Mutating a minibinder against an Oscillospiraceae metallophosphoesterase

The target was a metallophosphoesterase from Oscillospiraceae.

Target sequence: MIYITGDTHGEHDIGKLLTDDRNGPGENDYLIICGDFGFPFLPTDFSPDPPVSENAKISRYTYEFRCKWLSKRKYTILWVDGNHDNHQFWYNQPVSYWHGGLVNYHPLAPNVIHLKRGEYYEIDGHTFWTMGGAKSHDRLMRIPDVSWWESEIPDYYEMSHGMSVLEEHNYKVDYIITHTLPSDLEYPVCRCYYSPEPTGVYLNEIYKRTDFRYWFCGHYHEDINSEAYKIRVFYNDIDALGNY

Starting minibinder: GLDDYLTGRQMESFHSFLQEFKKIKDGMTKEEQRQAVENFLAQVGVSPDNPNYEKMVQLALQVLKDIFGN

The predicted pose of the binder on its target:
């Protein structure tokens, strides 16, 4: 079975996965997280140098514990990156092939697999195209290279790669996984309006050109299903792919 | 380690415990530190009758030492 959910933001929203009475993902199942996964986030949580401050020590201990907990799950966690992920950390991780596309394995939890930008996967007889990234709305509250990275937004090469991959598959895929929405659909789907940003503008073209069954995202901290647009926005909900 | 004995939810509580311990630890004796750990275990439902109780206490005390430097 394949299950889908939205943002976890490291420890902040991980609680939805901690419920023991949930009939959720089990052995050989997949859970797809639609960005803002957050493991790791702060550079001091994984730096080769020991953390100095007590806050950094607590943060690293908590991060390492949670990674161990994740590694013991009987299911595979798949995720795309959002705007609250450490993009520099993931850029520096080894790249592997998995189910037809490029991934990074989490170094502390091999069942936690980052689905790279513009990749195409076949999972349990379904096809997926993924595009992580989004522009942060709280940039002014962030510190560059500590809690924010310019690479949160896909660059030209990542966007071109994603389009080329879809072209190779005749612009046809069963499911699309992103963090953010096509910019033109933010108001119709979520009743919100942000200034257009490069990720959302790019995704407008993906939406227009691609034949897909359903599109899943996070980012908006809402649980919304728009059947008219074939878009499901996740935050707290965990739902089965088979319902779409 | 301590991760072998705590659930994901109990570990969330342990993180909160570490934040509170940071605020009060200055001047604590080793006996007081142990009592704080036992109070945490009671709070998360671990009985002193648990066969692993002493091991859990010692693992938690080691975490306090690793983080706060006793």
């Amino acid at each position: 079975m394949i299950y889908i959910t939205g943002d976890t933001h490291g420890e902040h929203d991980i609680g939805k996965l901690l419920t023991d009475d949930r009939n959720g993902p089990g052995e050989n199942d997949y859970l797809i997280i639609c960005g803002d996964f957050g493991f790791p986030f702060l550079p001091t949580d994984f730096s080769p140098d020991p953390p100095v401050s007590e806050n950094a020590k607590i943060s690293r201990y908590t991060y390492e514990f949670r990674c161990k907990w994740l590694s013991k799950r009987k299911y595979t966690i798949l995720w795309v990156d959002g705007n609250h992920d450490n993009h520099q950390f993931w850029y520096n991780q080894p790249v592997s092939y998995w189910h037809g596309g490029l991934v990074n394995y989490h170094p502390l939890a091999p069942n936690v697999i980052h689905l790279k930008r513009g990749e195409y996967y076949e999972i349990d007889g379904h096809t997926f195209w993924t595009m992580g990234g989004a522009k942060s709305h709280d940039r002014l509250m962030r510190i560059p290279d500590v809690s924010w990275w310019e690479s949160e937004i896909p660059d030209y090469y990542e966007m071109s790669h994603g389009m080329s991959v879809l072209e190779e598959h005749n612009y046809k895929v069963d499911y699309i996984i992103t963090h953010t929405l096509p910019s033109d659909l933010e108001y119709p789907v979520c009743r919100c309006y942000y200034s257009p940003e490069p990720t959302g503008v790019y995704l407008n073209e993906i939406y227009k050109r691609t034949d897909f069954r359903y599109w899943f995202c996070g980012h908006y901290h809402e649980d919304i299903n728009s059947e008219a647009y074939k878009i499901r926005v996740f935050y707290n909900d965990i739902d089965a792919l088979g319902n779409y | 380690g301590l991760d072998d004995y705590l659930t994901g939810r109990q570990m969330e509580s342990f993180h909160s415990f570490l934040q509170e311990f940071k605020k009060i630890k200055d001047g604590m004796t080793k006996e007081e530190q142990r009592q704080a750990v036992e109070n945490f275990l009671a709070q998360v439902g671990v009985s002193p009758d648990n066969p692993n109780y002493e091991k859990m206490v010692q693992l938690a005390l080691q975490v306090l030492k690793d983080i706060f430097g006793n």

None of these binders was made or assayed, so every structure and every effect on binding is a prediction.

We began with R9Q/N39D/Q58E. R9, in the binder's first helix, hydrogen-bonded to the backbone of target G15 and lay against target L18, while N39 and Q58, in the second and third helices, had no lasting hold on the target. Computed binding went up, and this became the running best. Q9 only brushed target K16 and T19, and D39 and E58 stayed out of the interface. The contacts did not explain the gain, but the arginine's interactions were evidently dispensable.

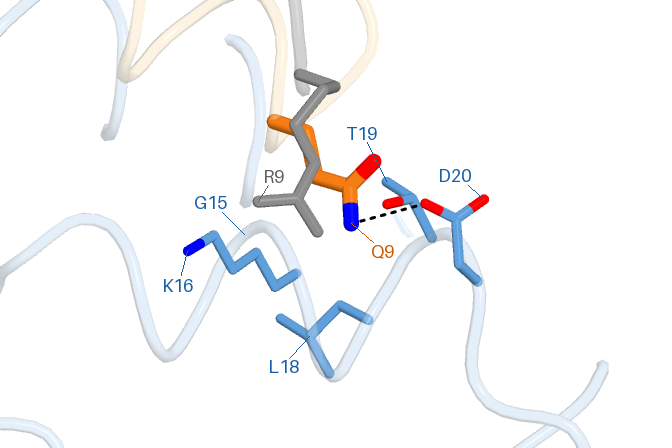
R9Q near target G15, K16, L18 and T19, with the old side chain in gray, the new one in orange and target residues in blue. Dashes in these pictures mark polar contacts in a single prediction; the text counts only contacts that most of the models share.

Onto that we added D3E/Q19N/I67V. D3, in the binder's opening loop, rested on target F65 and K68. Q19 in the first helix touched target I58, and I67 in the third covered target K57, I58 and Y61. Predicted affinity decreased sharply, and the binder could not be placed reliably. Two of the mutations shortened side chains that met target I58, which may have loosened the packing there.

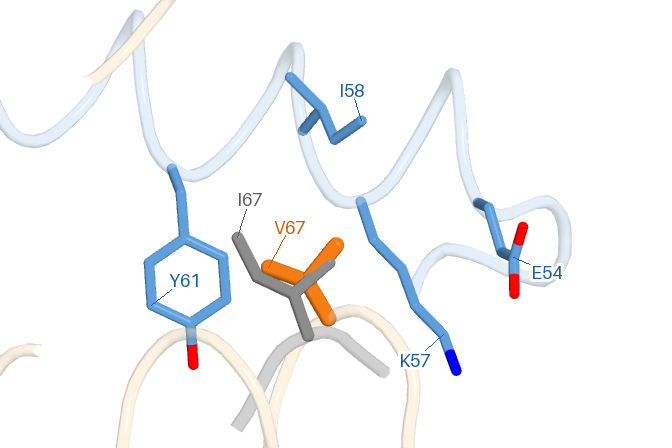
I67V with target E54, K57, I58 and Y61.

Next came K22A alone. This first-helix lysine hydrogen-bonded to target N55 and leaned on target I58. Computed binding went down a long way. The alanine merely grazed target E54, and the binder's Q19 lost touch with target I58 as well. A lysine offers a long hydrocarbon stem as well as a polar tip, and a methyl group probably could not reach far enough to replace either.

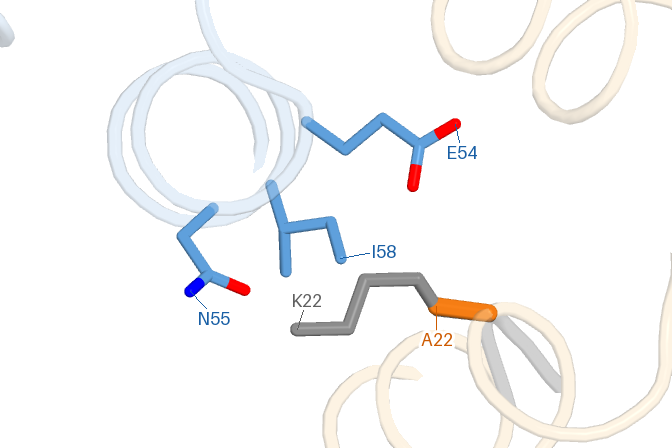
K22A beside target E54, N55 and I58.

L6Y changed a leucine in the opening loop that made no consistent contact with the target. The result was a large decrease in predicted affinity, with no dependable bound pose. Contacts offered no explanation. Perhaps the leucine helped organize the loop in a way that a bulkier, more polar tyrosine could not.

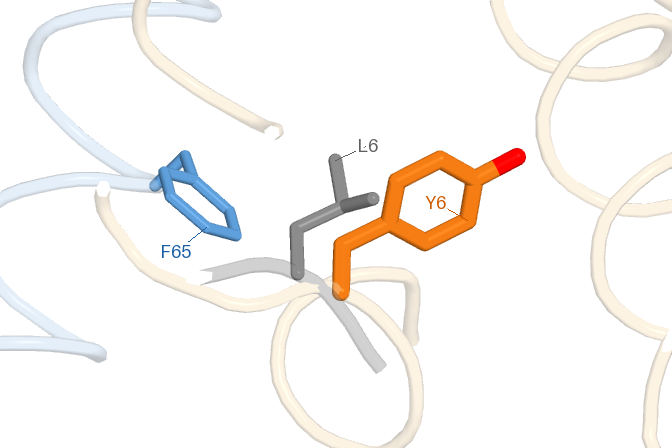
L6Y and target F65.

The following design was L2W/L6T/E12F/V63L. In the opening loop, L2 skimmed target Y61 and L6 stood clear of the target. E12 in the first helix formed a salt bridge with target R66, and V63 in the third sat against target Y61. Again computed binding went down steeply, and the binder's position was uncertain. Larger side chains might have crowded target Y61, or replacing the binder's L6 might have hurt again, but these effects could not be separated.

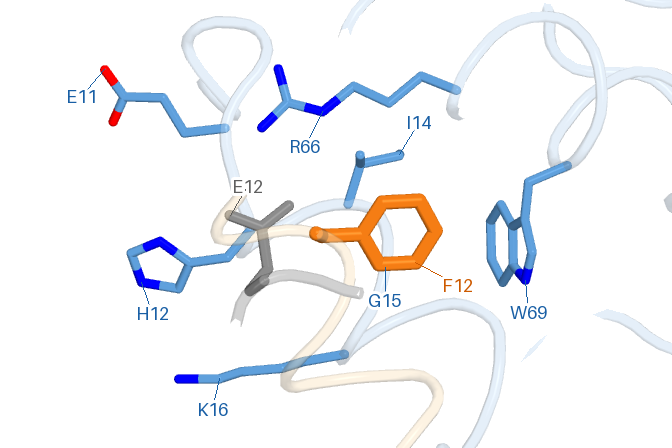
E12F, with the variant laid onto the earlier design's pose, near target E11, I14, R66 and W69.

With D3N/F14H/I67Q we turned to D3, which lay on target F65 and K68, and to F14 and I67, which met target Y61 from the first and third helices. I67 also touched target K57 and I58. Predicted affinity decreased greatly, and no trustworthy complex emerged. Burying polar groups costs them their hydrogen bonds to water, so histidine and glutamine were plausibly poor partners for the tyrosine's ring and the isoleucine nearby.

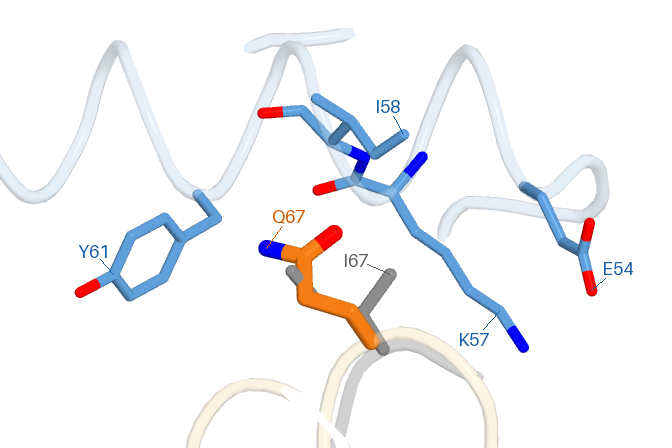
I67Q, with the variant overlaid on the earlier design's pose, beside target E54, K57, I58 and Y61.

Then came Q9E/F14R/F68M. The binder's Q9 lightly touched target K16 and T19, F14 rested on target Y61, and F68, in the third helix, lay over target E54 and I58. Computed binding went far down, leaving the pose unresolved. The design gave up both of these aromatic rings, which may have removed flat, rigid packing surfaces, although the new charge at position 9 could also have mattered.

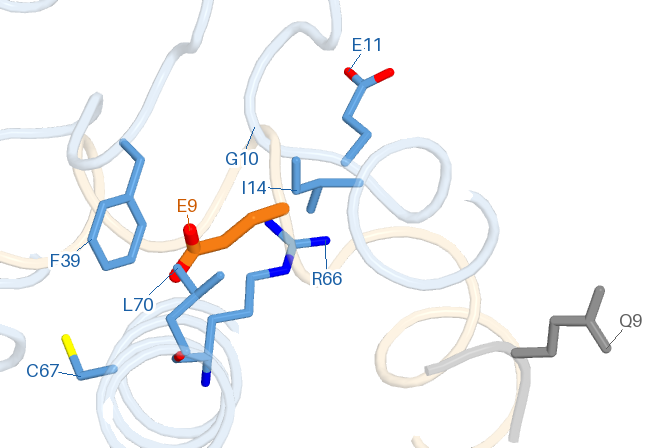
Q9E, with the variant superposed on the earlier design's pose, shown with target E11, I14, F39 and R66.

L2I/D4E/E12H/F14N involved the binder's L2 and F14, both touching target Y61, the former only faintly. It also involved salt bridges, from D4 in the opening loop to target K72 and from E12 to target R66. Predicted affinity showed another large decrease, without a credible pose. A small polar asparagine seemed ill suited to replace a phenyl ring against target Y61, but it was only one suspect among four.

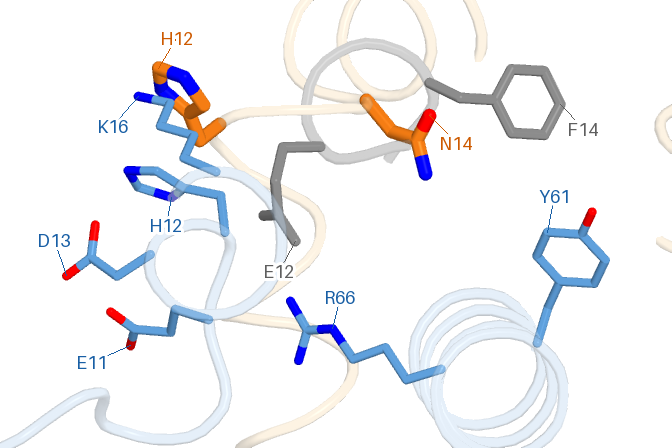
E12H and F14N, with the variant laid onto the earlier design's pose, shown with target E11, K16, Y61 and R66.

K25R exchanged one positive residue for another in the loop after the first helix, where the lysine formed a salt bridge with target E54. Computed binding went down by a wide margin. The arginine made the same salt bridge, so the contacts did not account for the loss. Keeping a charge pair was no guarantee of keeping the predicted affinity.

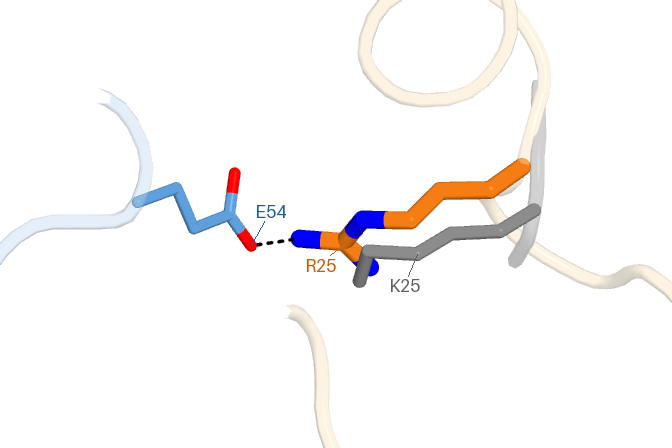
K25R opposite target E54.

We then looked at H15V. This histidine, midway along the first helix, both hydrogen-bonded to target T62 and pressed against it. Predicted affinity increased, and the design took over as the running best. Valine gave up the hydrogen bond but nestled against target T62 and F65. Elsewhere, the binder's D4 gained a salt bridge with target K68, and its E12 settled onto target F65. A compact nonpolar side chain probably fitted this largely hydrophobic face of the target's helix better than an imidazole did.

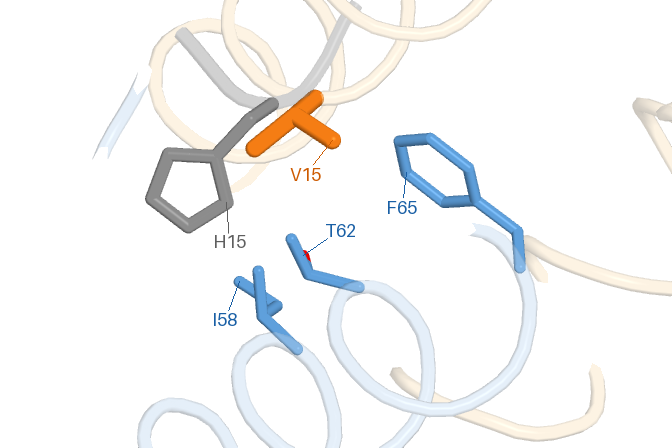
H15V with target I58, T62 and F65.

On that background we tried E12D/F14V/S16Y, all in the first helix. E12 touched target F65 and paired with target R66, F14 lay on target Y61, and S16 had no regular partner on the target. Computed binding went down markedly. D12 kept the salt bridge but now touched target L18, V14 met target F65, and Y16 found no steady contact. The binder's M11 moved from target Y61 to W69. Its V15 and Q19 lost target F65 and I58 respectively, though its K22 picked up that isoleucine. The pattern suggested a shifted helix that left target Y61 poorly covered.

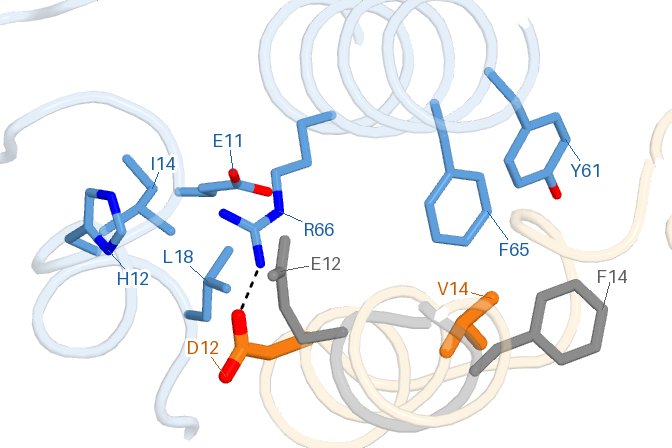
E12D and F14V among target L18, Y61, F65 and R66.

Another design combined G1S/E12M/Q19R/K25H. The binder's first residue, G1, only just reached target K68, and E12 contacted target F65 and R66. Q19 rested on target I58, and K25 paired with target E54. Computed binding went up, giving a new running best. S1 hydrogen-bonded to target K68, and M12 lay against target I14 and L18. R19 kept target I58 while adding a salt bridge to target E11, and H25 hydrogen-bonded to target E54.

There were trades elsewhere. The binder's D4 lost its bridge to target K72, its V15 let go of target F65, and its K22 exchanged the hydrogen bond to target N55 for packing on that residue and target I58. The methionine's hydrophobic contacts and the arginine's charge pair may have outweighed the losses, but no mutation could be credited individually.

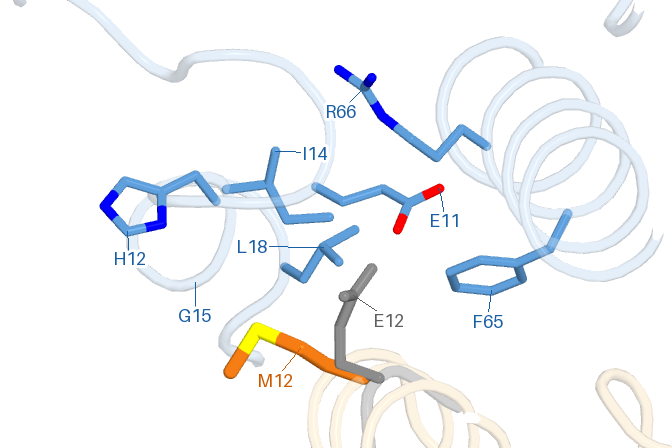
E12M among target I14, L18, F65 and R66.

From there we tried L2I/G8H/M12F/L18M. The binder's L2 grazed target Y61, and G8, early in the first helix, grazed target L18, F65 and W69. M12 lay on target I14 and L18, and the binder's own L18 sat on target I58 and Y61. Predicted affinity decreased substantially. I2 remained peripheral, H8 met target I14, F65 and W69, and F12 met target E11, I14 and R66. The binder's D4 also regained target K72. However, M18 kept only target Y61, and the binder's K22 came away from target N55 and I58. Added bulk early in the helix may have cost packing farther along, around target I58.

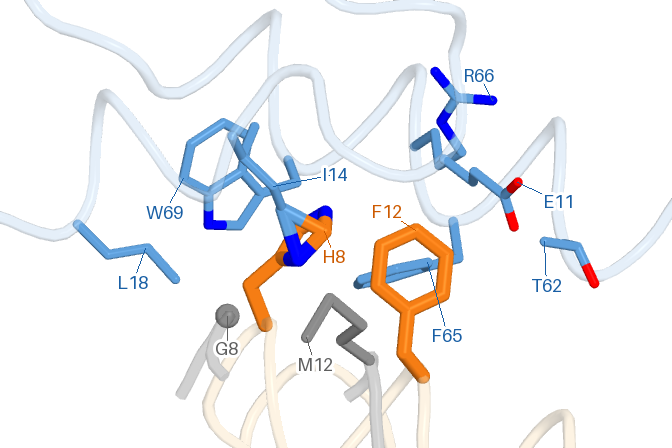
M12F and G8H near target E11, I14, F65, R66 and W69.

In D3E/Q9R/V63M, the binder's original D3 touched target F65 and formed a salt bridge with target K68, Q9 brushed target L18 and T19, and V63 rested on target Y61. Here too computed binding went down heavily. E3 kept the aspartate's contacts and also leaned on target K68, the restored R9 stayed marginal, and M63 still met target Y61. With so little changed, the contacts left the drop unexplained.

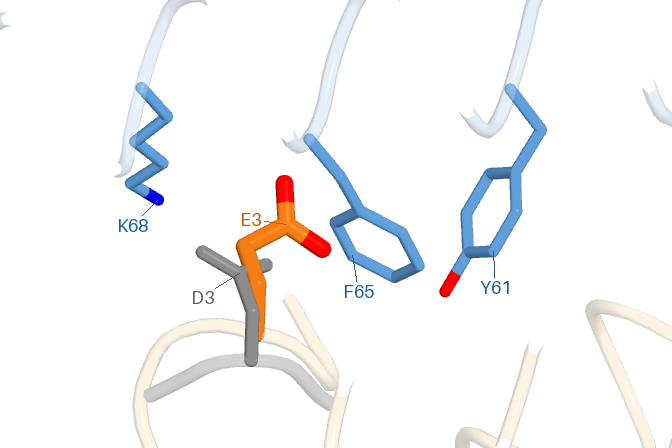
D3E with target Y61, F65 and K68.

G8Y/F14W/V63M enlarged the binder's G8, which lightly touched target L18, F65 and W69, along with F14 and V63, which both lay on target Y61. Predicted affinity decreased. Y8 packed against target F65 and W69, and W14 and M63 stayed on target Y61, but the binder's M12 lost target L18 and its K22 lost target I58. As with histidine at position 8, new contacts came with losses elsewhere, possibly because larger side chains nudged the helix out of place.

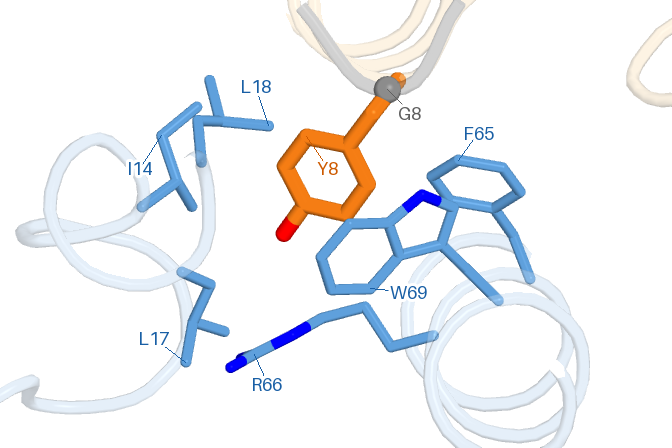
G8Y near target I14, L18, F65 and W69.

The best design overall therefore carried G1S/R9Q/E12M/H15V/Q19R/K25H/N39D/Q58E. Its predicted affinity had increased greatly over the starting binder's, and its interface was modelled with confidence.

Final sequence: SLDDYLTGQQMMSFVSFLREFKKIHDGMTKEEQRQAVEDFLAQVGVSPDNPNYEKMVELALQVLKDIFGN

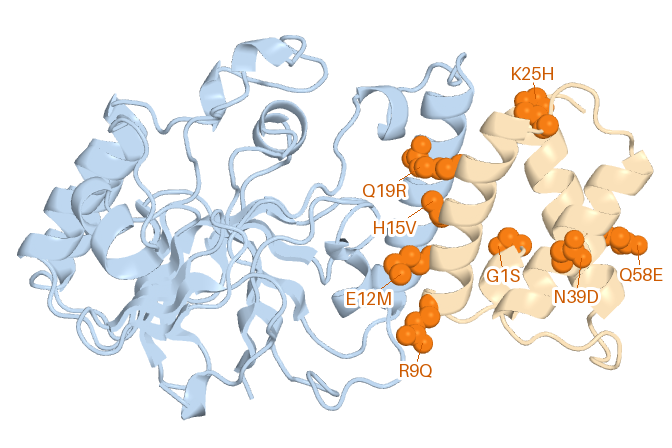
The whole final complex, with the target in pale blue, the binder in pale orange and side chains that differ from the start as orange spheres.

The predictions favored a binder that covered target I58, Y61, T62 and F65 with closely fitted nonpolar side chains. On the binder, that meant M11, F14 and L18 from the first helix, V63, I67 and F68 from the third, and a compact valine at 15 in place of histidine. They also favored a long side chain at 22, where lysine reached target N55 and I58. With weaker support, because the mutations came together, they favored methionine at 12 against target I14 and L18, arginine at 19 toward target E11, and hydrogen-bonding residues at 1 and 25 facing target K68 and E54. The binder's D3 supplied a salt bridge to target K68.

The computed results argued against alanine at binder position 22, arginine at 25 and tyrosine at 6, each tried alone. Designs that replaced the binder's F14, V63 or I67, or put a ring at position 8, also lost predicted affinity, though always alongside other mutations. Overall, the predictions favored preserving the packing around target I58 and Y61 over adding bulk at the edge.